Biochemist: The target is the HEPN domain-containing protein from Euryarchaeota, and the binder is a nanobody. Residue numbers simply count along each chain.
Target: MFADAISEAYYAMFHAAKSLLALKDIYPKTHTGVVVQFGLQFVNEGLIEELYAKSFAKAQTKREIADYDIYYEPSKEEAESIVEDAERFLVRIKKAIDEMPKSRI
Starting nanobody, the first template: QVQLVESGGGSAQPGGSLRLSCAVSGSTSDVYVLGWFRQAPGKQRELVARIRLLLNTINYADSVKGRFTISRDNGWNTVYLQSNSLKPEDSAVYYCNVKGLNPETGSSIDYWGQGTQVTVSS

Structure prediction before any mutation:
């Protein structure tokens, strides 16, 4: 189901962003907090390109619509676009994690 | 640069099976999608099966669901297409495809193999 694909894509991005923020010892309590802190800590600092913050915010918005609006029926094309954004985001976040100094263990 | 080499094509009887393989080599750290496409004469290239590595999902064309299975070997960077219950309409050149990311631009790069012919007798 296309709405489920959007939600799953968003949650993959969300958990990757949380993992990246944890390397800076930042643990936001809300979904919006994760999106905002990702922008502040990585995009505003020039560590990650702005397009990835836009992809993340777009996916959050689409997931909220898909979960809240019982009449929302996303197209195959819309779902595939979000899924592809998530894939590219995940590749980028893995690279960023590898580039960071190792976190405390 | 990613390099792809397909193998395992050939002739089959209707109802038969073939296992296609694709050896993936080169700079694979930014690869995130593995797939198989096919193209019959006079037709557009079409998706057959796809693995989205980071989302851990698999998609199949409707025409092959329940008959074809895509998979990969962990340590060898090999992608497979197990093609069962073959039909004459499955006759095509099959292409391995890999999608990688240029992380700085956000652009996707598609890599293609040379293709391997599958022929199912009528």
Everything said here about structure or binding is computed; nothing has been measured.

Biochemist: Take R52H, in CDR2. Which way does binding go?

Structural biologist: Downward, and by a large margin, in the predictions. In the template, R52 lies against the target's V83 and E87 and forms a salt bridge with E87. With H52, the model finds no reliable placement on the target. Histidine is shorter and mostly uncharged at neutral pH, so it probably cannot replace that charge pairing. The template stays.

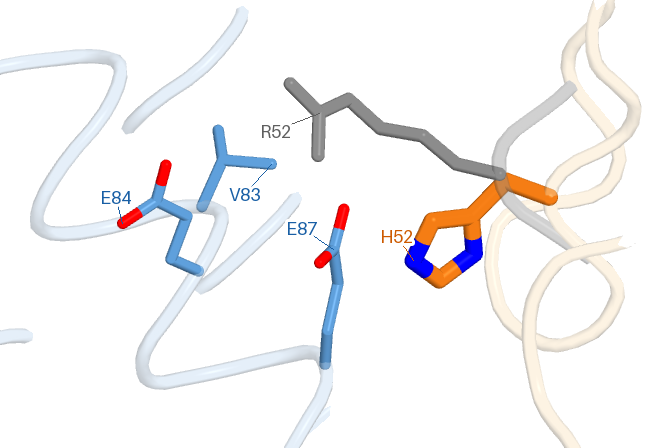
R52H in CDR2, with the old side chain gray, the new one orange and target residues V83, E84 and E87 blue. In every panel, a dashed line is a polar contact in that particular model; only those that persist from model to model count as bonds in the text.

Biochemist: Next, R52N in CDR2 together with L101Q in CDR3. Favourable or unfavourable?

Structural biologist: Unfavourable, with a large predicted loss. R52 has its salt bridge to the target's E87, while L101 rests on the target's R88 and V91. Neither replacement has a dependable modelled contact. Both swaps put a polar, uncharged side chain where the template has charge or grease, which may be the problem, but the pair cannot be split. The template is unchanged.

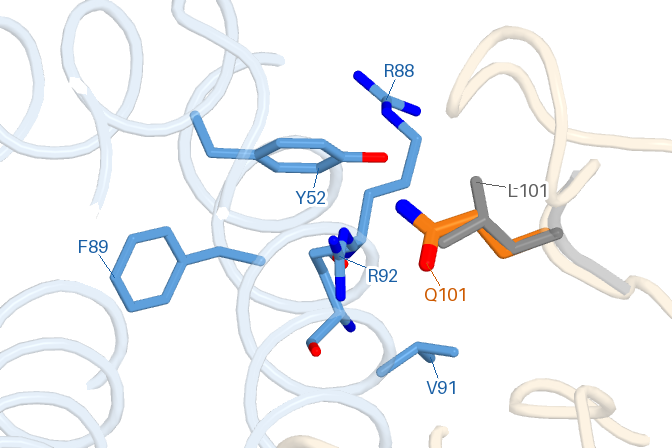
L101Q in CDR3, laid onto the template's pose, with target residues Y52, R88, F89, V91 and R92.

Biochemist: L101F keeps that CDR3 position hydrophobic but makes it aromatic. If built, would it beat the template?

Structural biologist: Probably not; it is predicted to fall short, plainly rather than drastically. F101 still covers the target's R88 and V91 and adds Y52, yet the binder's Y32 loses its packing on R88. The larger ring may crowd its neighbour, so a new contact comes at the cost of an old one. L101 stays.

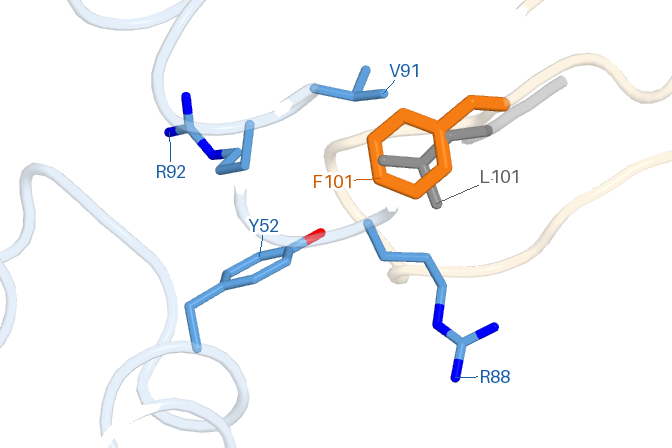
L101F in CDR3, beside target residues Y52, R88, V91 and R92.

Biochemist: Now two CDR3 swaps at once, G106D and S108E. What is the expected outcome?

Structural biologist: Much diminished binding, according to the predictions. G106 sits lightly against the target's L51, Y52 and R88, and S108 just reaches R88. Acids might be expected to suit R88, but the model gives neither a trustworthy position. Both are bulkier than what they replace, which may disturb a close fit; which one does the harm is unresolved. The template holds.

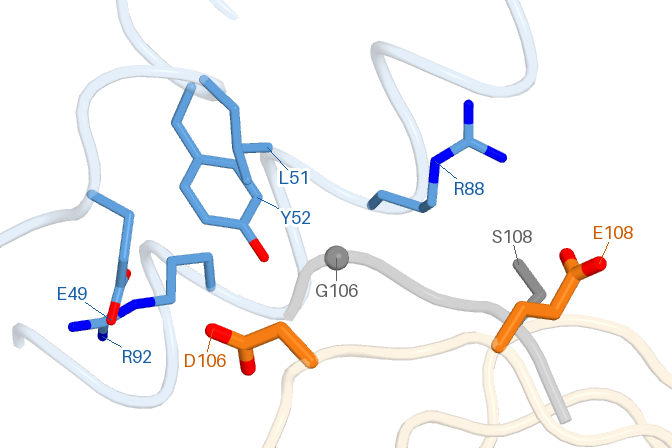
G106D and S108E in CDR3, laid onto the template's pose, with target residues E49, L51, Y52, R88 and R92.

Biochemist: E104D, also in CDR3, shortens an acid without changing its charge. Could it boost the binder's avidity for the target?

Structural biologist: No, predicted binding stays about level. E104 has only a slight contact with the target's E49, and D104 has no lasting one. Since little is at stake there, little is probably lost. With no gain, E104 remains in the template.

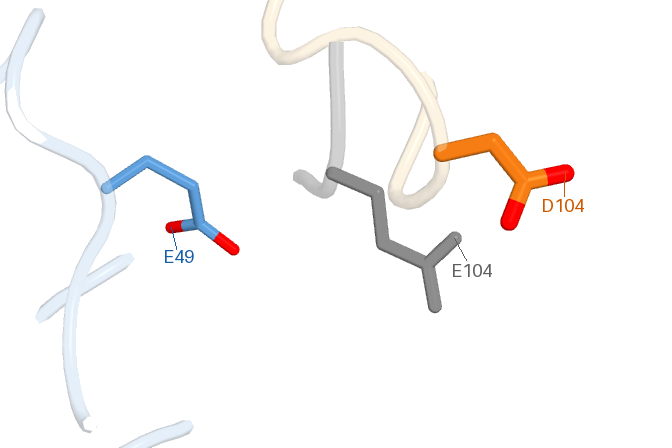
E104D in CDR3, with target residue E49.

Biochemist: Consider R52K in CDR2 with G106L in CDR3. Would this candidate hurt the grip on the target?

Structural biologist: Yes, it is predicted to weaken binding greatly. K52 keeps the positive charge of R52, but the model shows no reliable salt bridge to the target's E87. L106 brings bulk to a spot where glycine lies near L51, Y52 and R88, and it has no settled contact either. That bulk may be costly, but the two effects cannot be separated. The template stands.

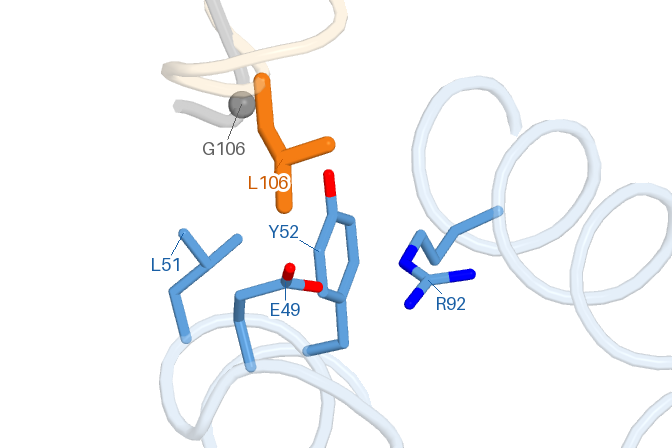
G106L in CDR3, laid onto the template's pose, with target residues E49, L51, Y52 and R92.

Biochemist: R50S is a single swap in CDR2. Which direction does it push binding?

Structural biologist: Down, with a large predicted drop. R50 makes only a light contact with the target's E80, and S50 yields no convincing bound arrangement. Losing a positive charge near an acid may contribute, though so slight a contact doesn't fully explain so large a loss. R50 is kept.

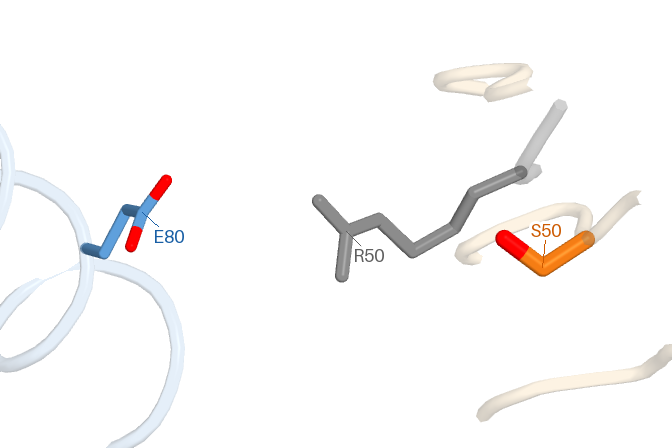
R50S in CDR2, with target residue E80.

Biochemist: L55I, in CDR2, changes only the shape of a hydrophobic side chain. Favourable or not?

Structural biologist: Unfavourable, and strongly so in the predictions. L55 packs against the target's E87 and L90; I55 has no dependable contact. The two side chains match in size and greasiness, so the difference in branching is the likeliest culprit. The contacts alone don't prove it. L55 stays.

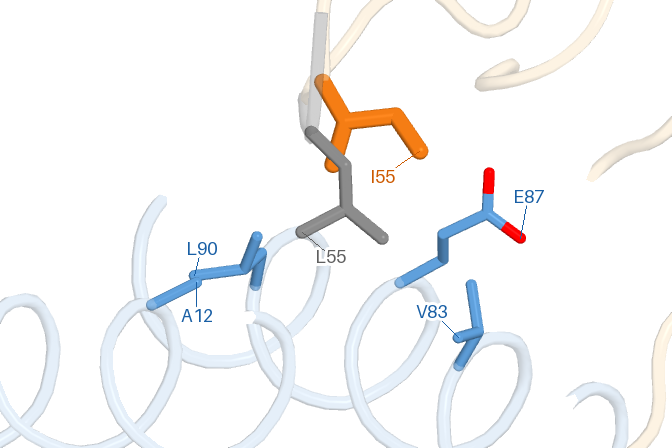
L55I in CDR2, with target residues A12, V83, E87 and L90.

Biochemist: R52A and L54I alter CDR2 together. Would that candidate, if built, outdo the template?

Structural biologist: Probably not; a plain loss is predicted. A52 cannot form the salt bridge that R52 makes with the target's E87. L54 normally covers L90 and V91, but I54 has no well-defined contact in the model. The missing charge is a plausible cause, though the share owed to L54I is unknown. The template is retained.

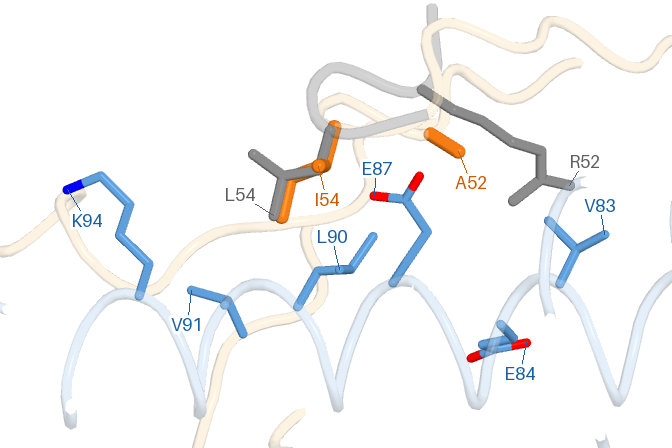
R52A and L54I in CDR2, with target residues V83, E84, E87, L90, V91 and K94.

Biochemist: Another CDR2 pair: L54A and L55D. What binding is expected?

Structural biologist: Much weaker binding, by prediction. L54 covers the target's L90 and V91, and L55 covers E87 and L90. Neither A54 nor D55 finds a reliable place. Together they trim one hydrophobic side chain and put a negative charge near E87, both plausible penalties that this pair can't tell apart. Both leucines remain.

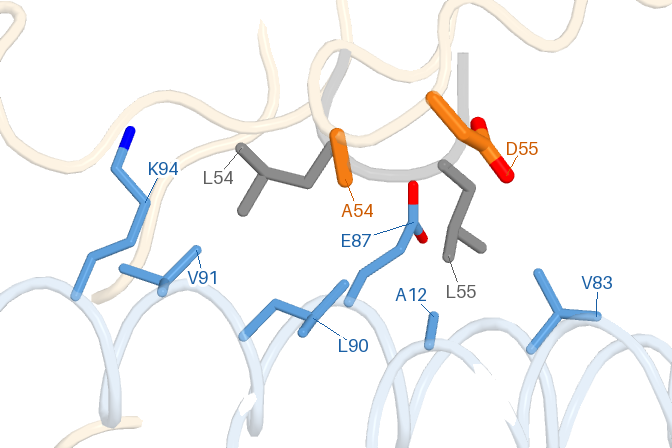
L54A and L55D in CDR2, laid onto the template's pose, with target residues A12, V83, E87, L90, V91 and K94.

Biochemist: V33T in CDR1 and L101N in CDR3 both introduce polarity. Could they boost avidity?

Structural biologist: Yes, a large boost is predicted. T33 keeps the light contact V33 had with the target's E87. N101 gives up L101's packing on V91 but hydrogen-bonds to Y52 and to R88, including R88's backbone. Nearby, the binder's Y32 gains a hydrogen bond to E84 while losing V91, and G106's backbone bonds to R88. The added polar contacts probably help, but credit belongs to the pair. Both swaps carry forward in a new template.

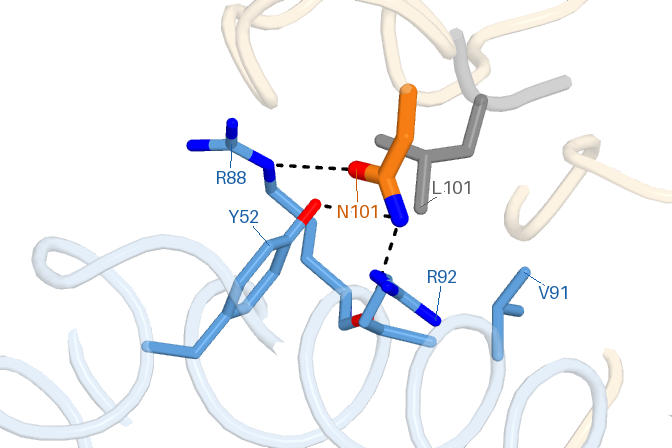
L101N in CDR3, with target residues Y52, R88, V91 and R92.

Biochemist: On that new template, L55F enlarges a CDR2 side chain. Does it hurt the grip?

Structural biologist: Yes, predicted binding weakens greatly. L55 packs on the target's E87 and L90, whereas F55 only grazes A12. Its neighbours shift too: R52 loses V83, and L54 trades V91 for E87. The aromatic ring is probably too large for leucine's place. The template keeps L55.

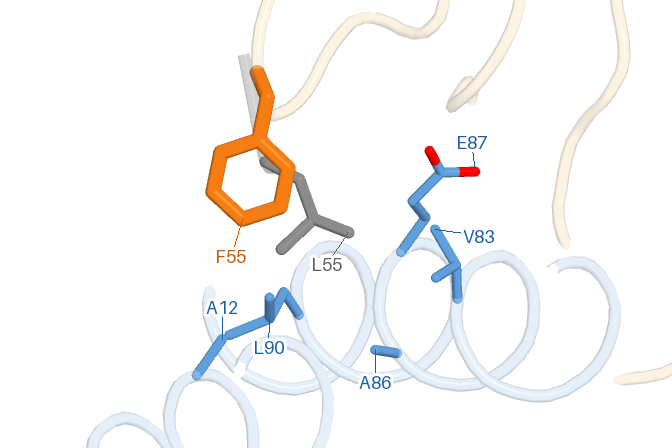
L55F in CDR2, with target residues A12, V83, A86, E87 and L90.

Biochemist: Try L54V in CDR2 with S108D in CDR3. Which way does binding move?

Structural biologist: Sharply downward, in the predictions. L54 covers the target's L90 and V91; the smaller V54 has no dependable contact. S108 lightly touches E84 and R88, and D108 doesn't settle there. Less hydrophobic reach and a negative charge near E84 could both hurt, but neither is isolated. Nothing carries forward.

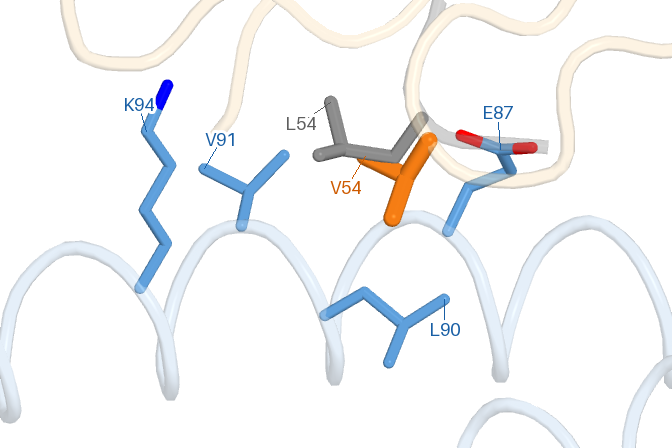
L54V in CDR2, with target residues E87, L90, V91 and K94.

Biochemist: Y32E replaces an aromatic side chain in CDR1 with an acid. Favourable or unfavourable?

Structural biologist: Unfavourable, with a large predicted loss. Y32 hydrogen-bonds to the target's E84 and packs along E84, E87 and R88. E32 has no reliable contact. It removes the aromatic surface and places negative charge near two acids, so repulsion is a likely factor. Y32 remains.

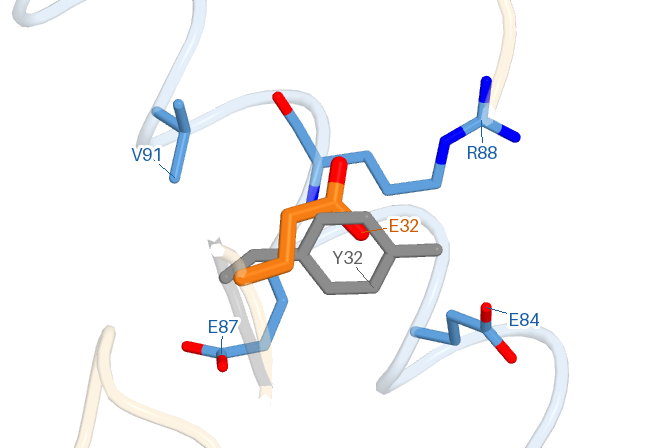
Y32E in CDR1, laid onto the template's pose, with target residues E84, E87, R88 and V91.

Biochemist: Combine V31W in CDR1 with S108E in CDR3. If built, would it beat the template?

Structural biologist: Probably not; binding is predicted to be plainly worse. W31 touches the target's V91 as lightly as V31 did, despite its size. E108 sits close to E84, an unfavourable pairing of like charges. Y32 also loses its hydrogen bond to E84, L55 its packing on L90, and N101 its packing on R88. Charge repulsion may contribute, but the swaps were not separated. The template stays.

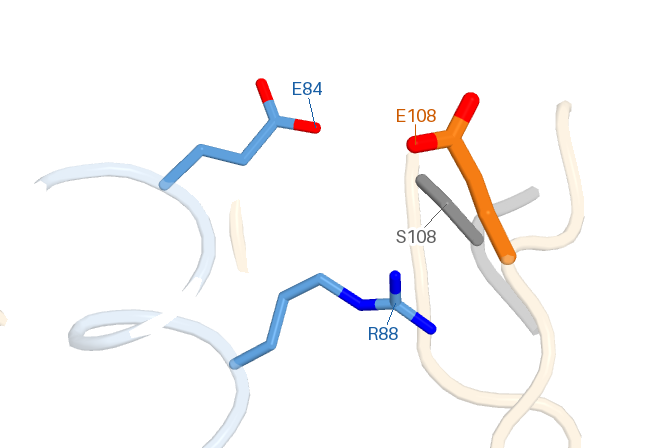
S108E in CDR3, with target residues E84 and R88.

Biochemist: G100E puts an acid in CDR3, beside N101. What is the expected result?

Structural biologist: Improved binding, a plain gain by prediction. Neither G100 nor E100 has a lasting contact with the target. Around it, Y32 and N101 gain packing on the target's V91, and P103's backbone gains a hydrogen bond to Y52, while N101 loses its hydrogen bonds to R88. The swap may act indirectly through the loop, but the contacts don't settle why. G100E joins V33T and L101N in the template.

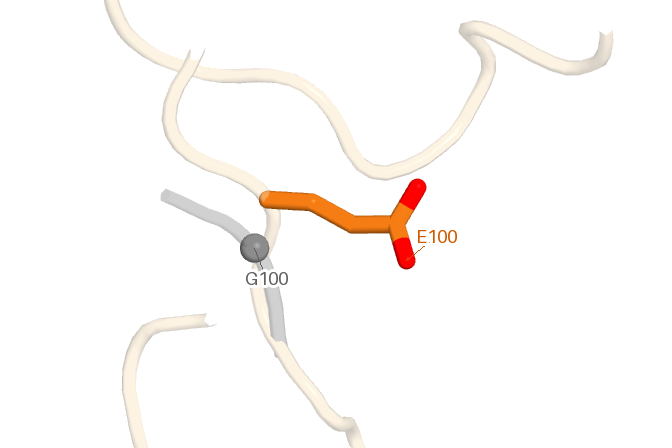
G100E in CDR3, where no target residue is close enough to be drawn.

Biochemist: Which design comes out best overall?

Structural biologist: This last template, carrying V33T, G100E and L101N, with predicted binding far better than the start.
Best design: QVQLVESGGGSAQPGGSLRLSCAVSGSTSDVYTLGWFRQAPGKQRELVARIRLLLNTINYADSVKGRFTISRDNGWNTVYLQSNSLKPEDSAVYYCNVKENNPETGSSIDYWGQGTQVTVSS

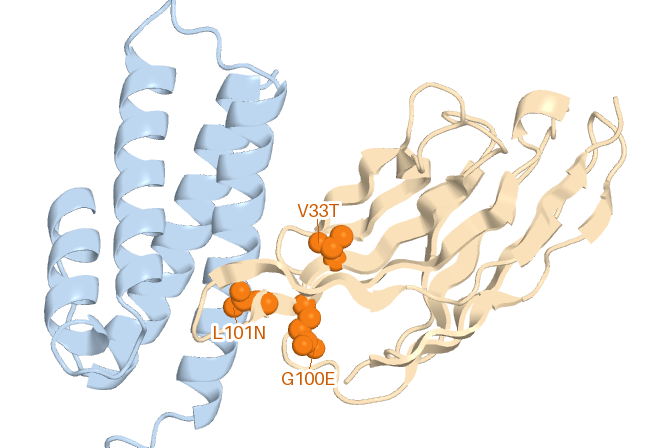
The whole complex, with the target pale blue, the binder pale orange and the side chains that differ from the start shown as orange spheres.

Biochemist: So what does this target want from a binder?

Structural biologist: The predictions favor a binder that matches a helical surface where acids, bases and hydrophobic residues mix. In CDR2, keep R52 for its salt bridge with the target's E87: H fails alone, and N, K and A fail in pairs. Keep R50 too, though its importance is less well explained. L55 wants leucine itself, since both I and F fail alone. L54 also looks best as leucine over L90 and V91, but its replacements were all tested alongside other swaps.

In CDR1, keep Y32, which offers both an aromatic face and a hydrogen bond to E84; avoid an acid there. T33 is modelled hydrogen-bonding to E87, and D30 pairs with K95.

In CDR3, N101 suits the polar surroundings of Y52 and R88 while still packing on V91, though it arrived with T33. F101 does worse than the original leucine. Small G106 and S108 look preferable: larger or acidic replacements accompany losses, always in pairs, so that advice is tentative. E100 helps without touching the target, and position 104 tolerates a shorter acid. Above all, avoid adding negative charge beside E84 and E87, or assuming that a bigger side chain means a better fit.